# Redesigning a minibinder for a bacterial acyl-CoA thioesterase

The target is a bacterial acyl-CoA thioesterase, or possibly one domain of it. Its site combines an exposed beta-strand edge, a neighbouring helix and a hydrophobic patch.

Target sequence: MKFYIQKRVYYHDTDCGGVVYYASYLKHLEEARSEYCVHKGIDLKQLSEKGIYFVVARIEVDYKSAANYWDILKITAEVKEVRRSSLIFEQQIYKEDKLLVSAKTYWVCVNKKFKPVSIPQEIRKKLQ

Starting binder, 63 residues: GRTYTTRDADGEFYLRVDITTDGDYIRVIITPVPAPDDDDGEPVFVTDAQLFDIASPVLALLN

This is the structural model for those sequences.
Amino acid sequence: MKFYIQKRVYYHDTDCGGVVYYASYLKHLEEARSEYCVHKGIDLKQLSEKGIYFVVARIEVDYKSAANYWDILKITAEVKEVRRSSLIFEQQIYKEDKLLVSAKTYWVCVNKKFKPVSIPQEIRKKLQ
Amino acid sequence: GRTYTTRDADGEFYLRVDITTDGDYIRVIITPVPAPDDDDGEPVFVTDAQLFDIASPVLALLN
């Protein structure tokens, strides 16, 4: 079963017509990736205190249909591929059963200088 | 695609934003890129916060 979070759309997510801004979906996608890590027992805050971060190398987003004020969104997250210093998330956003957004996010494990480092072994085990 | 920029405490950040239509869909690809005068061939990355800040005004043009 694919991991997901649920969120209600509020006016701060939308334009004056109640239509969700394209950029608001990026925030929802990030929240789902973060909650995916919580679900897997990956403590992103603890990693940051050790100077280890996941940053974006690339994001691909397909916007298929809009969401509106008061919609309840389901935002999925699944890790498709894990490499030495990088991983790829695949994510979808649904309203009920309707697919609204599809995304692929390339995360890279970096140090404080934004230089790639190996994903720590204890984290790699939790990603399988 | 076009290159967009923002600045924070660590300096200026650049994103290439490619927007295309695929039938009824809008496809957006966002890739961090080096500054024009500072391309040493190394990959460039942004935080999720930086991604949002730079992309937000560009994506607003699609509404």

The binder's third strand pairs with the target's edge, with backbone hydrogen bonds from I26, V28 and I30 to target Y63, V61 and I59. A binder loop places F45 on the patch, and the binder's helix lies against target Y22, A23, K27 and E30. All structures and binding changes here are computed, not measured in the lab. Residues belong to the binder unless marked as the target's.

1. D22->E/D40->S/F45->I is a predicted improvement over the starting design and becomes the running best. In the loop, the smaller I45 keeps target V55, V56, A57 and V110, trading target V108 and P116 for F114. Neither E22 in the second strand nor S40 in the loop makes steady contact. Elsewhere, E42 gains a salt bridge to target K115 and L59 reaches target L26, so the benefit need not come from isoleucine.

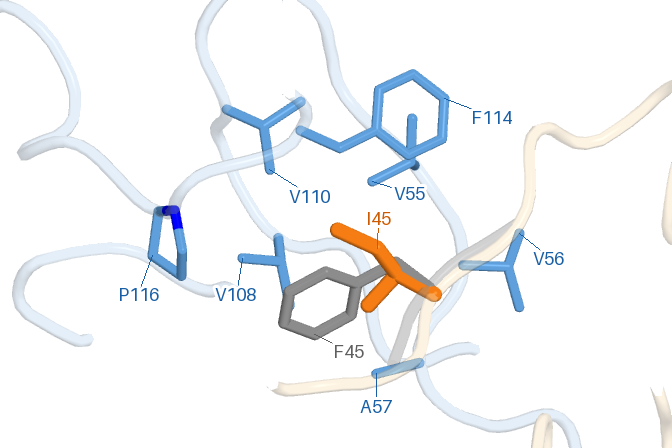
F45->I, with the old side chain gray, the new one orange, and target residues including V55, V108 and F114 blue. Dashes in these pictures mark polar contacts in a single prediction; the description keeps to bonds found in a majority of the models.

2. With D48->N/F52->Y/N63->M, binding would probably be severely compromised. On the helix, N48 reduces a salt bridge with target R33 to a hydrogen bond, while Y52 brings a hydroxyl to the same contacts with target A23 and K27. The terminal M63 sits more closely against target Y21 and Y22, apparently too little to offset the lost charge or added polarity.

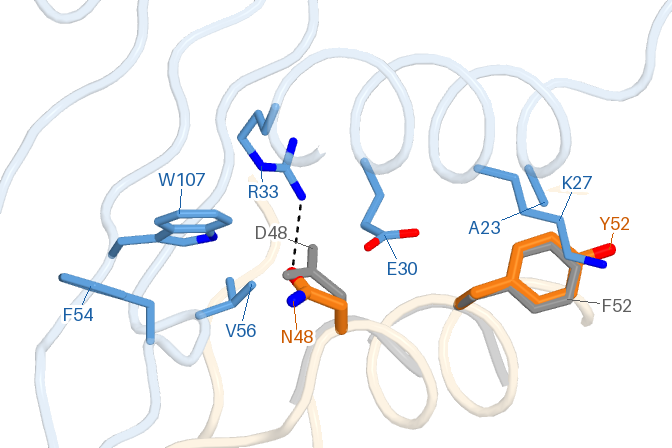
D48->N/F52->Y beside target A23, K27, E30, R33 and W107.

3. Modelling suggests that I26->A/P32->L greatly hinders recognition of the target. In the pairing strand, A26 keeps its backbone bond to target Y63 but no longer reaches target Y22. L32 still meets target A57, while I29 loses target R58 and I45 loses target V56. Backbone pairing may be insufficient without side-chain packing around it.

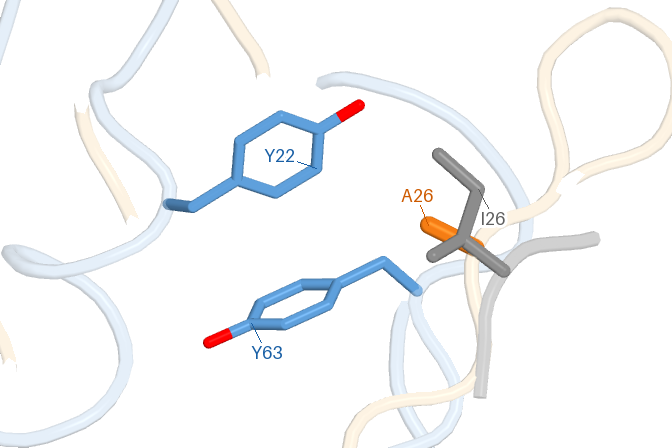
I26->A with target Y22 and Y63.

4. A55->V/N63->W is expected to render the binder less potent. V55 on the helix only grazes target L26, as alanine does, and W63 gains a backbone hydrogen bond with target Y22. However, I26, I30 and L59 lose their packing against target Y22, I59 and L26, respectively, perhaps because the added bulk shifts the binder.

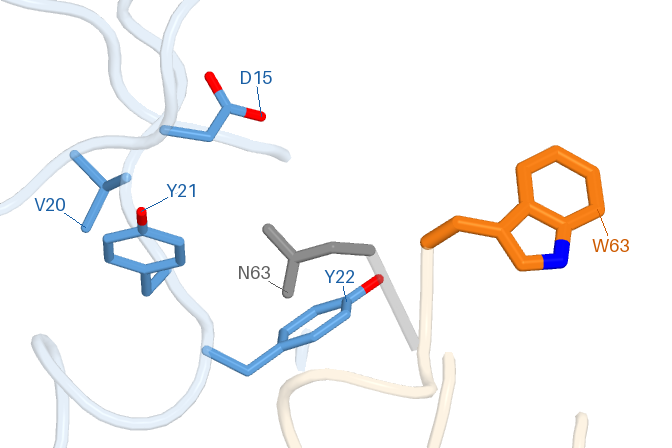
N63->W near target D15, Y21 and Y22.

5. For R27->H/A55->E/N63->Y, predicted affinity falls far below the running best. On the strand, H27 replaces a salt bridge to target D62 with a hydrogen bond and packing. E55 brushes target A23, Y63 finds no steady partner, and F52 and L59 lose target A23 and L26. A charge on this largely nonpolar helix face is one plausible cost.

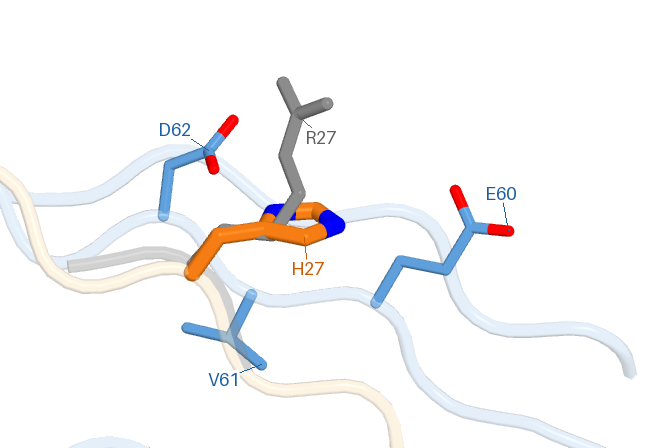
R27->H opposite target E60, V61 and D62.

6. Making V28->N/N63->V would probably weaken binding greatly. N28 retains the backbone bond to target V61 and the contact with target Y63, but puts a polar amide where valine offers a hydrophobic surface, which may be costly. V63 gains a backbone hydrogen bond with target Y22, while I26 loses its hold on that residue.

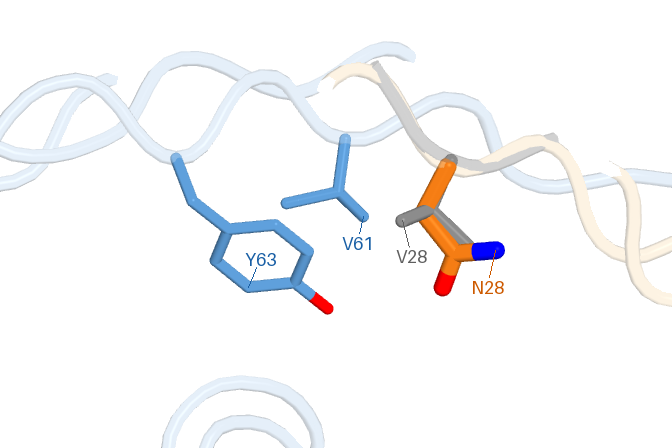
V28->N next to target V61 and Y63.

7. The prediction is that V33->I/I45->F enhances recognition, and both changes are carried forward. The restored F45 recovers target V108 and P116 and gives up target F114. Its broad ring plausibly covers the patch better than isoleucine. Loop position 33 has no steady contact before or after, though an indirect contribution remains possible.

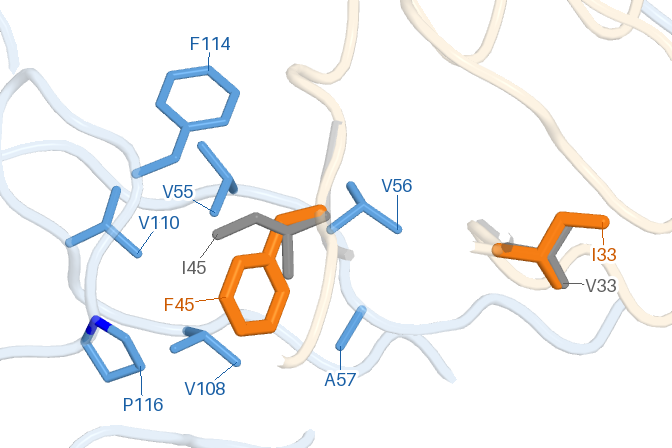
I45->F/V33->I, with target residues including V55, V108, V110 and P116.

8. Y25->R/I33->V/A35->P leaves the binder's predicted potency about the same, so the running best stays. On the strand, R25 gives up tyrosine's packing against target D62 and K64 and sits near that lysine's like charge. A new salt bridge from R27 to target E60 may compensate. Neither changed loop position contacts the target steadily.

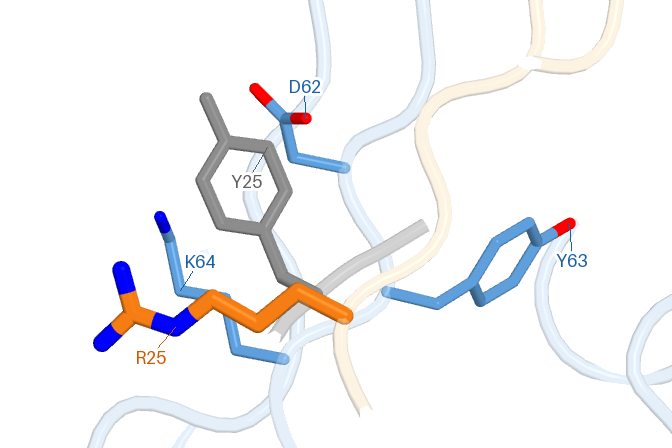
Y25->R alongside target D62, Y63 and K64.

9. R27->H/L51->G brings a steep decline in computed affinity. H27 again gives up the salt bridge to target D62. Glycine removes the leucine's contacts with target V56 and I59, and I30 and F52 also lose packing. The likely problem is a hydrophobic gap where helix meets sheet, compounded by glycine's tendency to destabilize helices.

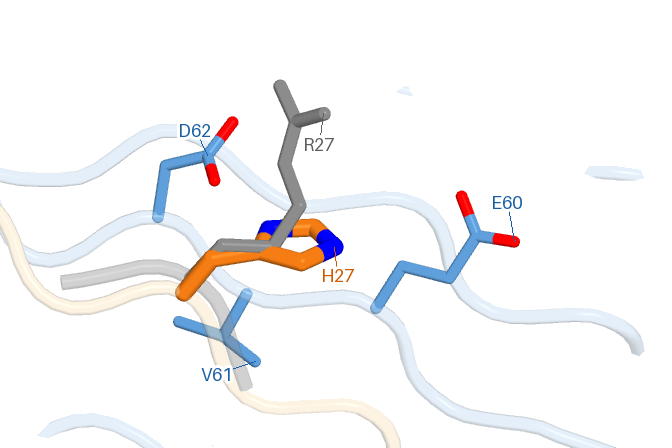
R27->H with target strand residues E60, V61 and D62.

10. With P32->S/F45->Y/L62->K, binding would probably suffer badly. S32 adds hydrogen bonds to the backbone of target V56 and A57, but Y45 loses target V56 and V110. On the helix, K62 still rests against target Y22, while L59 loses target L26. Extra polarity at hydrophobic contacts may outweigh the new bonds.

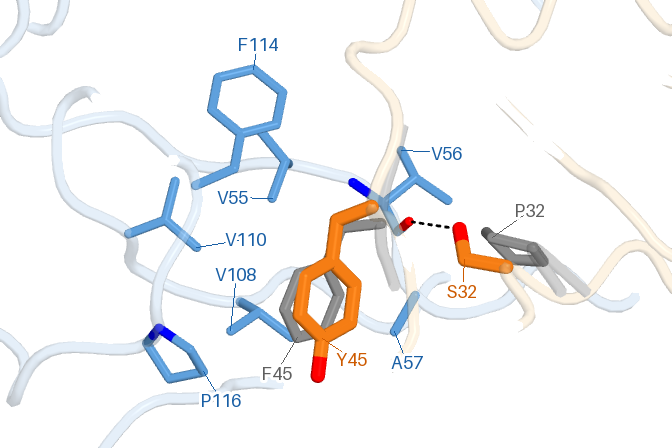
F45->Y/P32->S near target V55, V56, A57 and V110.

11. Modelling indicates that V46->Y/F52->D hinders recognition. Y46 preserves the loop's backbone bond to target V56. D52 only skims target L26 and K27, whereas phenylalanine lies against target A23 and K27; a short carboxylate is probably a poor substitute for that ring. I30 also loses target I59, and F45 loses target V110.

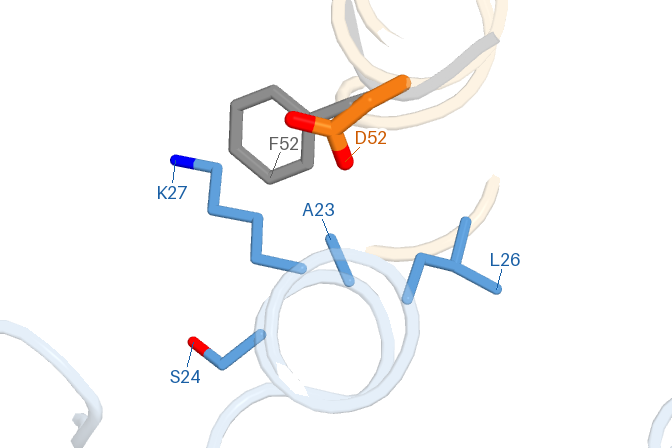
F52->D facing target A23, S24, L26 and K27.

12. I26->R/R27->H/E42->D is predicted to make the binder neither more nor less potent, and is not kept. R26 holds the backbone pairing and lies against target Y22 and Y63, presumably using its long side chain as a packing surface. D42 preserves the salt bridge to target K115. H27 again loses its bridge to target D62, which suggests that the accompanying changes matter more in steps 5 and 9.

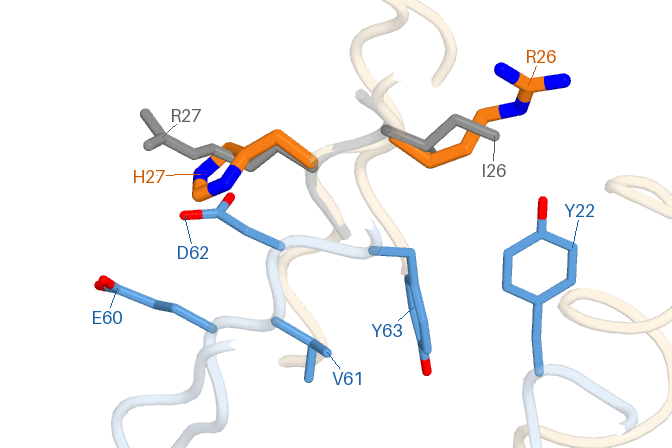
I26->R/R27->H beside target Y22, D62 and Y63.

13. Y25->F/I26->T/P32->L gives a decline in predicted affinity. F25 keeps tyrosine's contacts with target D62 and K64, and L32 adds a backbone bond to target A57. T26 stays paired but loses target Y22, and I29 loses target R58. This echoes step 3, although both steps include L32, so the smaller residue at 26 cannot take sole blame.

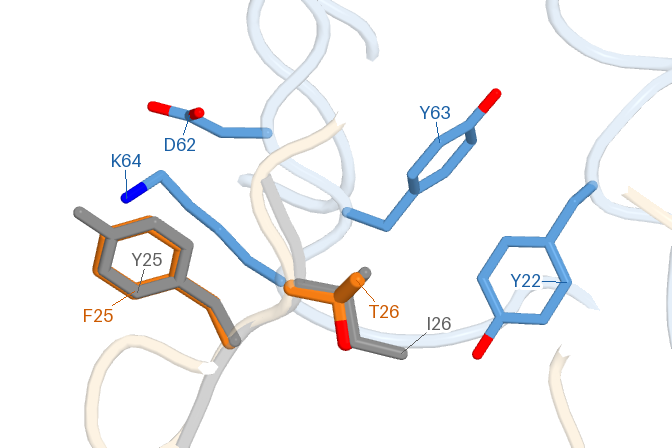
Y25->F/I26->T with target Y22, D62, Y63 and K64.

14. If R27->K/F45->Q/L59->P were made, binding would probably be much weaker. K27 touches target D62 without a salt bridge, and polar Q45 loses target V110 and P116. P59 abandons target Y22, A23 and L26, and may distort the helix. New contacts from F52 and V58 apparently cannot cover losses across strand, loop and helix.

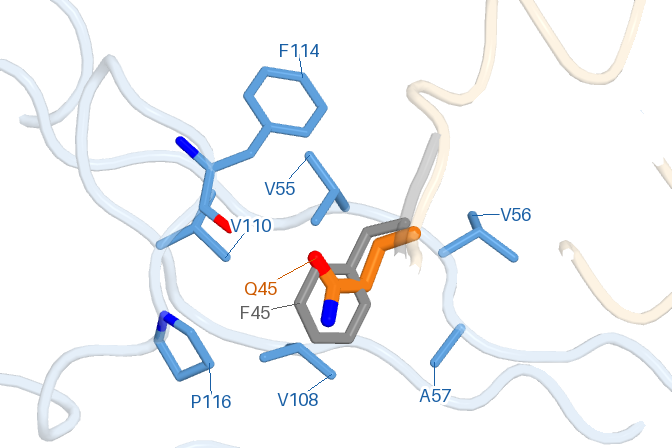
F45->Q among target V55, V56, A57, V108, V110 and P116.

15. The calculations suggest that V28->D/A55->P strongly hinders recognition. D28 keeps its backbone bond but presses a charge against target Y22 and Y63. P55 loses alanine's faint contact with target L26, while I26 loses target Y22 and L51 loses target I59. Either a partly buried carboxylate or a mid-helix proline could be responsible.

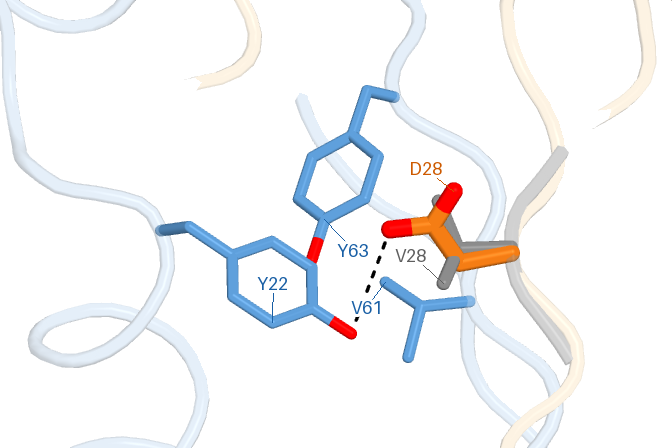
V28->D near target Y22, V61 and Y63.

16. F45->I/V46->Y is expected to render the binder far less potent. I45 loses target V110 and P116 without reaching target F114 as it does in step 1. Y46 keeps the backbone bond to target V56, but I30 loses target I59, as in step 11. The bulky tyrosine may disturb nearby packing while the patch is less well covered.

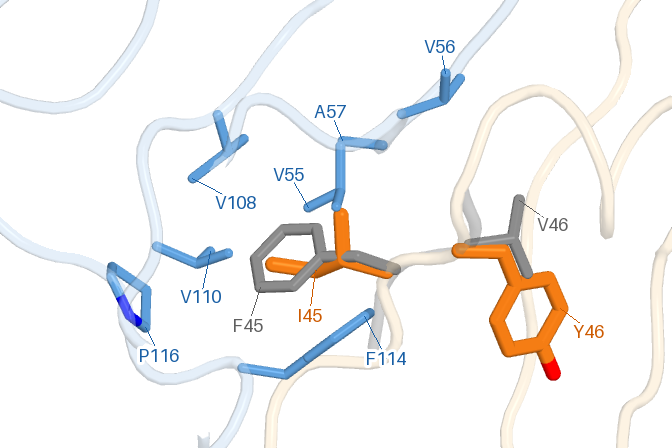
F45->I/V46->Y beside target V55, V56, V110 and P116.

The overall best is the design from step 7, predicted to bind far better than the start: GRTYTTRDADGEFYLRVDITTEGDYIRVIITPIPAPDDDSGEPVFVTDAQLFDIASPVLALLN

It carries D22->E/V33->I/D40->S, with F45 restored. None of the three changed residues touches the target steadily, so their own contacts do not explain the gain. They may act indirectly, for instance by helping E42 reach target K115.

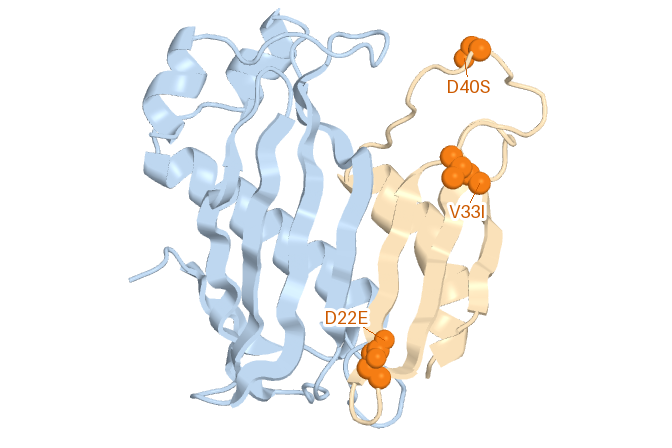
The final complex, with the target pale blue, the binder pale orange and side chains that differ from the start as orange spheres.

For this target, the predictions favor a strand paired through positions 26, 28 and 30, with enough side chain at 26 to reach target Y22 and nonpolar residues at 28 and 30. In the loop, they favor phenylalanine at 45 on the hydrophobic patch, valine over tyrosine at 46, and an acid at 42 facing target K115. On the helix, they favor D48 opposite target R33, hydrophobic residues at 51, 52, 59 and 62, and a small alanine at 55. Positions 25 and 27 look more tolerant. Because every step bundles changes, these preferences are inferences, but the predictions argue against helix prolines or glycine, shrinking the packing residues, and putting short polar or charged side chains on the hydrophobic contacts.